# Fitting a helical minibinder to the strands and loops of a cupin

The binding site on this bacterial cupin type-2 domain-containing protein poses a mixed chemical problem. Its strands expose nonpolar side chains that a partner can shield from water, while the neighbouring loops present backbone groups and charged residues that need hydrogen bonds if they are covered. A binder has to accommodate both in one pose.

Target sequence: MHVVRFTEAPAYTAAGHHDMAMVRLQGREAGPSSDLWAGVSVIAPGGGTTLSASAPEKIYVVLDGTLSISNGEHEVAIGRWDSCRIAGGEERRLVNRTSSPVTVLLVMPLSGDERVPPQVG

Starting minibinder, 91 residues: SEAERRARAYREYLRQLRRLAEKYERRADEARKLEGEEKQRALNRVGADMFREYMEISDQIEYPEDRRLFAREYVKVNKRLMRGSKDSPSN

All structures and outcomes described here are computed predictions, and none comes from an experiment.

The binder's helix 2 lies across target Phe6, Pro10, Val23 and Val42. Helix 3 meets target Asp19 through Ala21, along with Ala44, Pro45 and Pro101. The C-terminal tail follows target Tyr12 through Ala15 and reaches Arg24 and Arg28. Each variant is compared with its parent, the best design at that point, and mutations are always in the binder.

## Helix 2 and the target's short helix

Predicted binding improves with Arg52 to Ala. The arginine rests against target Phe6 and Thr7, whereas alanine keeps only Thr7, and binder Asn44 also loses its packing with target Pro10. These losses do not explain the gain, though a long, charged side chain may be costly to hold beside an aromatic ring. This variant becomes the parent.

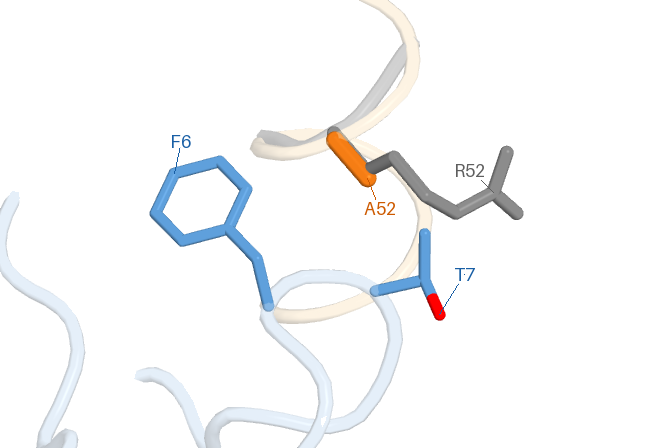
Arg52 to Ala, with the old side chain in gray, the new one in orange, and target Phe6 and Thr7 in blue. Only one of the repeated predictions is pictured each time, with dashes for its possible hydrogen bonds; the discussion ignores those that don't recur across predictions.

## Helix 3, the tail and the target's loops

The variant combining Arg67 to Tyr and Ser88 to Met is predicted to be a far weaker binder than the parent. Arg67 lies against target Pro101, while Ser88 touches target Tyr12 and hydrogen-bonds to Arg24 and the Thr13 backbone. The variant has no reliable bound pose. Losing the serine hydroxyl is a plausible cause, but neither mutation is tested alone.

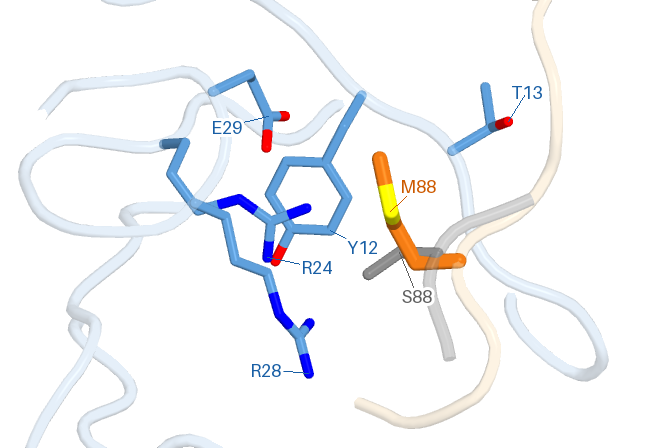
Ser88 to Met, shown with target Tyr12, Thr13, Arg24, Arg28 and Glu29.

With Val75 to Met, the modelled grip on the target loosens sharply. Valine sits among target Asp19, Met20 and Ala44, and the methionine variant cannot be placed with confidence. A long, flexible side chain may fit this spot less well than a compact, branched one.

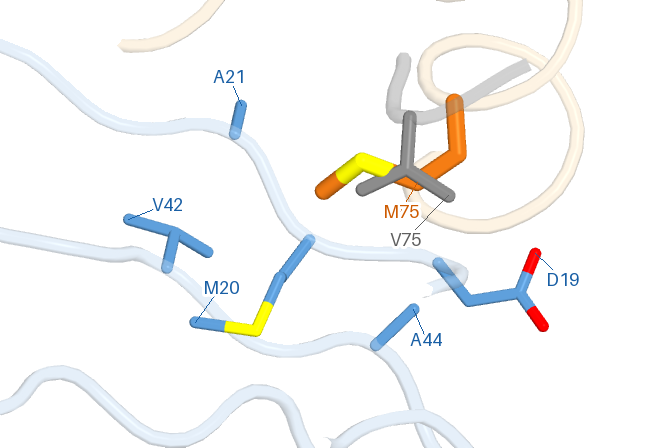
Val75 to Met beside target Asp19, Met20, Ala21, Val42 and Ala44.

For Lys86 to Tyr, the computed consequence for complex formation is a large loss. The lysine only grazes target Thr13, yet its replacement leaves no dependable pose. So slight a contact does not explain the result.

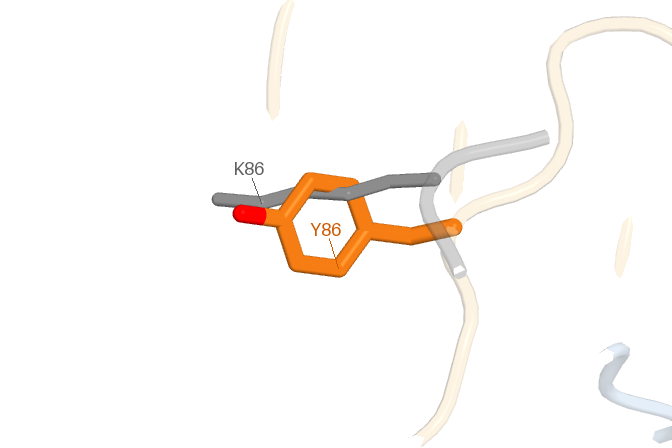
Lys86 to Tyr, with no target residue near enough to be drawn.

Pro89 to Asp is flagged for a large predicted loss of affinity. Proline leans on target Arg28, and although aspartate could in principle pair with that charge, no convincing complex emerges. The proline ring restricts the backbone and may help hold the tail in shape.

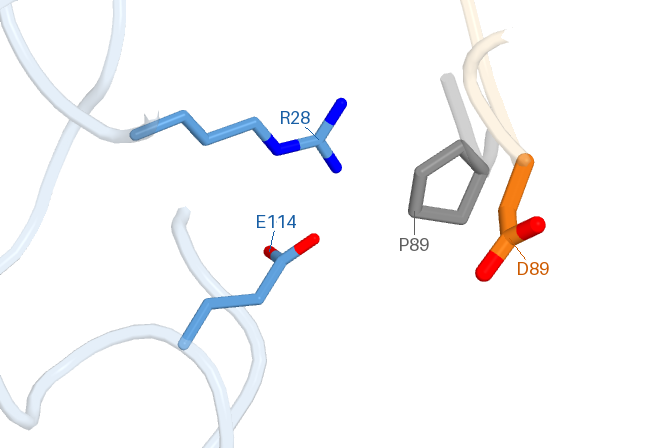
Pro89 to Asp, shown with target Arg28 and Glu114.

Put simply, Asn44 to Tyr is expected to make the binder stick much less tightly. Asn44, on helix 2, shares a backbone-to-backbone hydrogen bond with target Ala11, and the variant's placement is uncertain. That bond needs no particular side chain, so the bulky ring may be obstructing the approach of the two backbones.

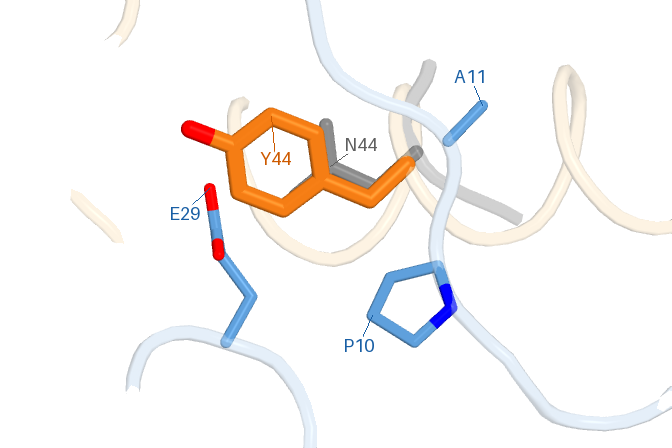
Asn44 to Tyr near target Pro10, Ala11 and Glu29.

Computed binding worsens greatly with Val75 to Thr. Valine's packing against target Asp19, Met20 and Ala44 gives way to an unresolved pose. Threonine has nearly the same shape but exchanges a methyl for a hydroxyl, which suggests that nonpolar character matters here.

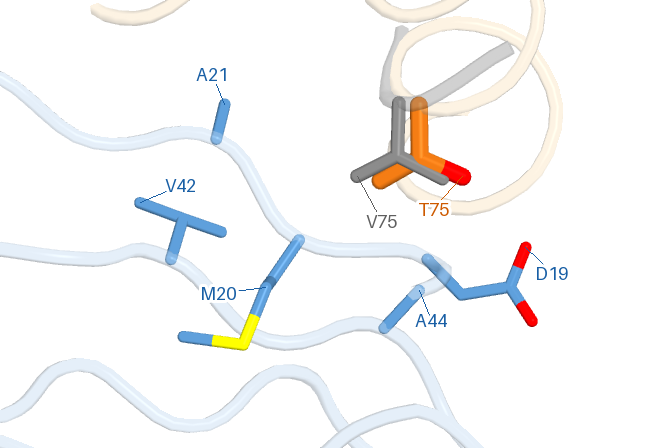
Val75 to Thr, shown with target Asp19, Met20, Ala21, Val42 and Ala44.

The variant with Ser85 to Asn and Lys86 to Ala is modelled as a much weaker binder than the parent. Both original residues merely brush target Thr13, and the variant yields no trustworthy complex. An effect on the tail's conformation is possible, but the contacts give no explanation and the two mutations cannot be separated.

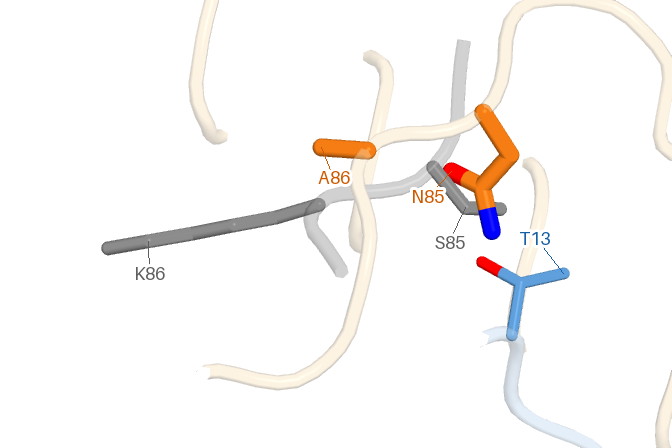
Ser85 to Asn and Lys86 to Ala beside target Thr13.

When Ala48 to Gly is paired with Ser90 to Asp, the predicted grip tightens greatly. Ala48 presses on target Pro10, whereas glycine only skims Ala9 through Ala11 and Val23. Ser90 makes glancing contact with target Trp37, Ser54 and Met108, while aspartate settles against Ser54 and Pro56.

Elsewhere, binder Asn44 gains packing with target Ala11 and binder Phe51 with target Val40 and Ser41, though binder Arg72 leaves target Pro45. Removing a methyl may let helix 2 sit closer, and aspartate may seat the tail better, but the credit belongs to the pair. Both mutations are carried forward.

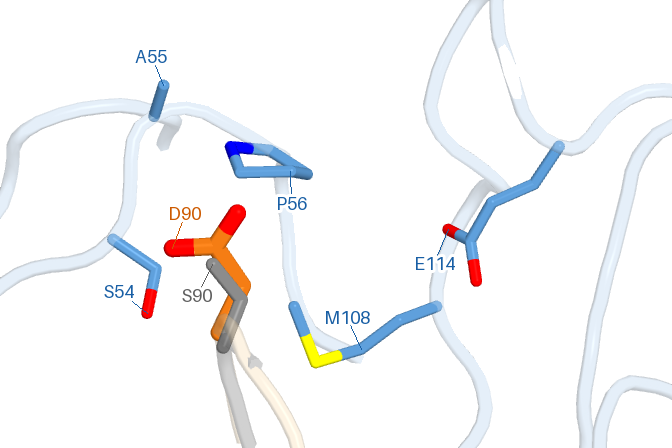
Ser90 to Asp, shown with target Ser54, Ala55, Pro56, Met108 and Glu114.

## The helices over the target's strands

For Tyr74 to Gln, the predicted effect on complex formation is a loss. Tyrosine covers target Ala21, while glutamine hardly reaches Val42. Binder Tyr54 and Ser85 lose their packing with target Val42 and Thr13, respectively, although binder Met82 gains target Tyr12. A broad ring probably covers this nonpolar surface better than a flexible amide.

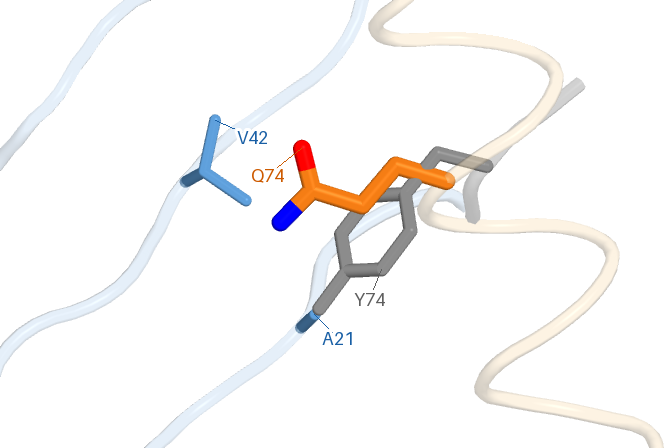
Tyr74 to Gln beside target Ala21 and Val42.

Phe51 to Ser together with Pro89 to Asp is flagged for a large drop in computed affinity. Phenylalanine spans target Phe6, Ala21 through Val23 and Val40 through Val42, whereas serine retains only faint contact with Phe6 and Val23. Binder residue 89 keeps its backbone hydrogen bond to target Arg28. Uncovering the nonpolar patch is a likely cost, but Pro89 to Asp fares badly alone in an earlier parent and may contribute.

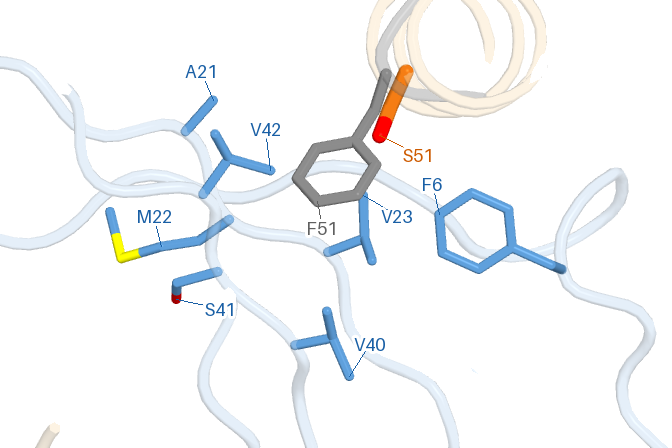
Phe51 to Ser against target Phe6, Ala21 through Val23 and Val40 through Val42.

Gly48 to Leu with Val75 to Met is predicted to make the binder stick far less tightly. Glycine lies lightly against target Ala9 through Ala11 and Val23, valine meets Asp19, Met20 and Ala44, and the variant has no credible pose. Leucine may crowd the target, but the methionine alone causes a large loss in an earlier parent, so leucine's share is unknown.

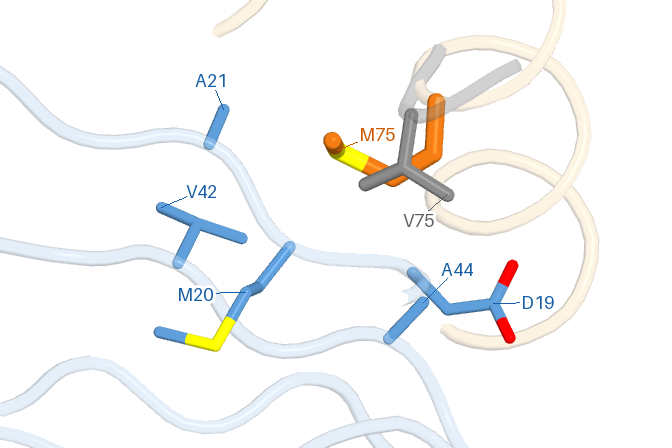
Val75 to Met, with the variant laid onto the earlier design's pose, beside target Asp19, Met20, Ala21, Val42 and Ala44.

Modelled binding worsens severely with Gly47 to Phe. The glycine just touches target Ala11, and with phenylalanine the binder cannot be positioned reliably. Light contact at a glycine may mark a close approach with no room for a ring.

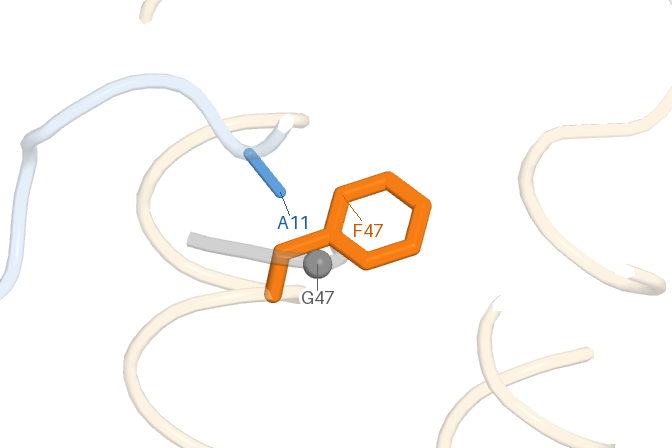
Gly47 to Phe next to target Ala11.

The Val75 to Phe variant is a weaker predicted binder than the parent. The ring keeps target Asp19, Met20 and Ala44 and adds Ala21, Val42 and Ile43, while binder Met55 gains target Val42. However, binder Phe51, Tyr54 and Asn78 lose target Ser41, Val42 and Ala21, respectively. The ring seems to win contacts at its neighbours' expense. Together with methionine and threonine, it suggests a position suited to a side chain both compact and nonpolar.

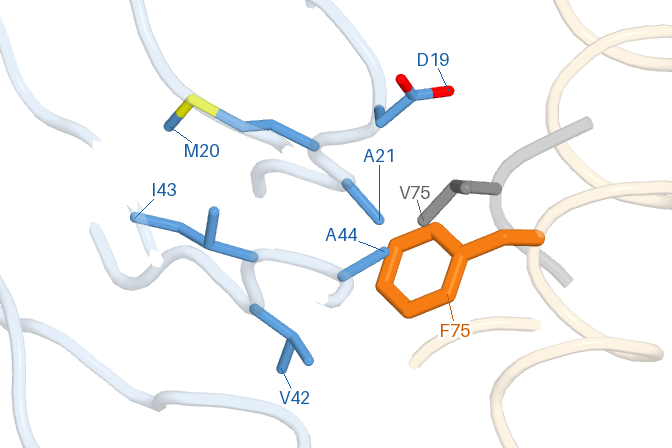
Val75 to Phe among target Asp19 through Ala21 and Val42 through Ala44.

The computed grip of the Gly47 to Asn variant loosens drastically. Glycine's light touch on target Ala11 again gives way to an uncertain pose. Since a polar amide and a nonpolar ring fare alike, limited space is a likelier cause than polarity.

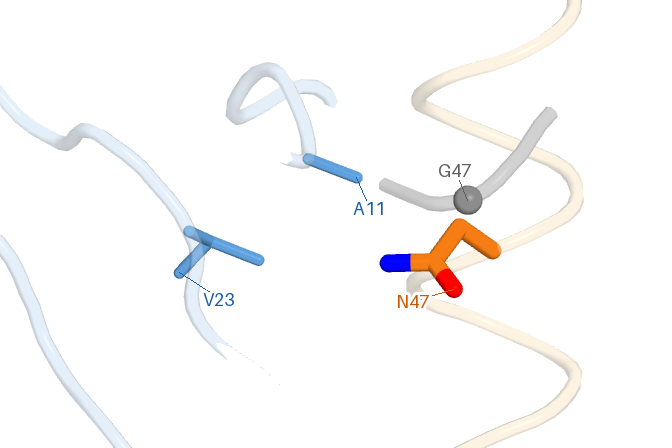
Gly47 to Asn near target Ala11 and Val23.

## Helix 3 near target Pro101, and the adjoining face of helix 2

For Arg68 to Gly, the modelled consequence for complex formation is a gain. Arginine lies against target Pro45 and Ser99, while glycine only grazes Pro45 and Ser99 through Pro101. Binder Arg72 now meets target Pro45, and binder Met55 reaches target Val42. In exchange, binder Phe51 gives up target Val40 and Ser41, and binder Ala52 gives up target Phe6. Removing the long side chain may let the helices settle more comfortably. This variant becomes the parent.

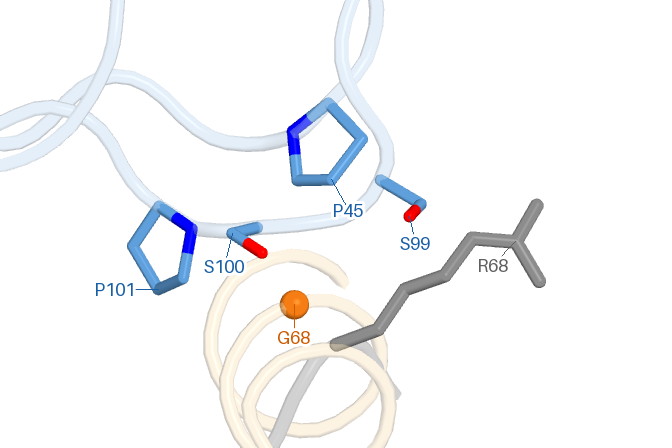
Arg68 to Gly, shown with target Pro45, Ser99, Ser100 and Pro101.

Phe51 to Ile with Ser85 to Val registers as roughly neutral for predicted affinity. Isoleucine keeps target Ala21 and Val23 but loses Phe6, Met22 and Val42, while valine packs against target Thr13, which serine only brushes. A smaller nonpolar residue may suffice at binder position 51, or the two mutations may offset each other. The parent is retained.

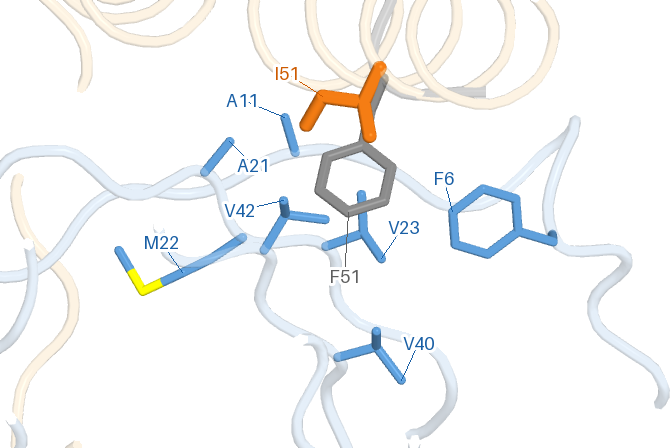
Phe51 to Ile among target Phe6, Ala11, Ala21, Met22, Val23, Val40 and Val42.

With Asn44 to Ala and Ala71 to Ile, the binder is expected to stick about as well as before. Ala44 of the binder preserves the backbone bond to target Ala11 and shifts its packing from Ala11 to Pro10. Ile71 keeps target Ala44 and Pro101 and adds Val42 and Ile43, but binder Tyr54 and Tyr74 lose target Val42 and Ala21, respectively. The gains and losses may cancel, and neither mutation is kept.

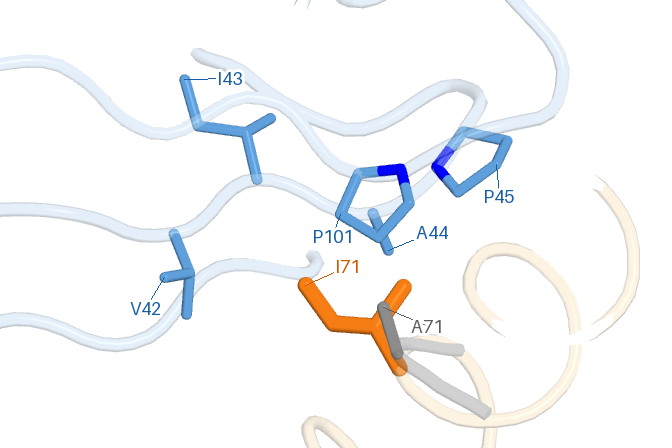
Ala71 to Ile beside target Val42 through Pro45 and Pro101.

## The interface as a whole

The best design overall carries Ala48 to Gly, Arg52 to Ala, Arg68 to Gly and Ser90 to Asp. It is predicted to bind far better than the starting design, and its interface is modelled with confidence.

Final sequence: SEAERRARAYREYLRQLRRLAEKYERRADEARKLEGEEKQRALNRVGGDMFAEYMEISDQIEYPEDRGLFAREYVKVNKRLMRGSKDSPDN

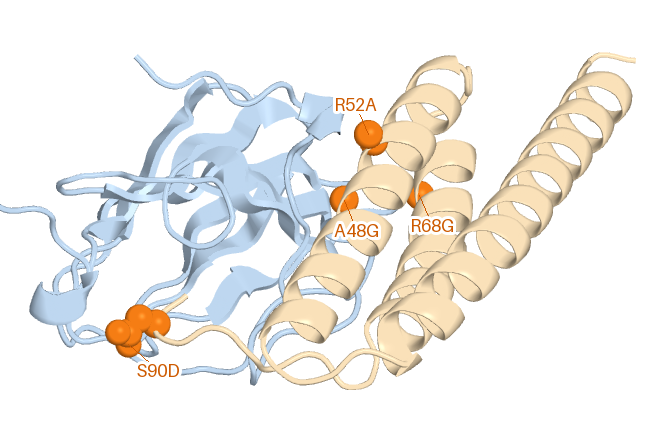
The whole final complex, with the target in pale blue, the binder in pale orange and the side chains that differ from the start as orange spheres.

The predictions favor a nonpolar centre over the target's strands. Binder Phe51 covers the patch around target Phe6, Val23 and Val42, and isoleucine is tolerated there in one paired variant. Binder position 74 does better with an aromatic ring than an amide over target Ala21, and position 75 prefers valine to the longer, more polar and aromatic replacements tried.

Around that centre, the predictions favor small binder residues: glycine at 47 and 68, alanine at 52, and glycine at 48, whose benefit is seen only together with Asp90. Binder position 44 supplies a backbone hydrogen bond to target Ala11 with either asparagine or alanine.

The favored tail is largely polar. Binder Asp87 hydrogen-bonds to target Thr13, binder Ser88 to target Thr13, Arg24 and Arg28, and binder Asn91 to target Tyr12 and His17, although positions 87 and 91 are untested. The binder's Lys86 and Pro89 are best retained.

The predictions argue against bulk at binder positions 44 and 47, polar substitutions in the nonpolar centre, and larger side chains that add contacts of their own while displacing those of their neighbours.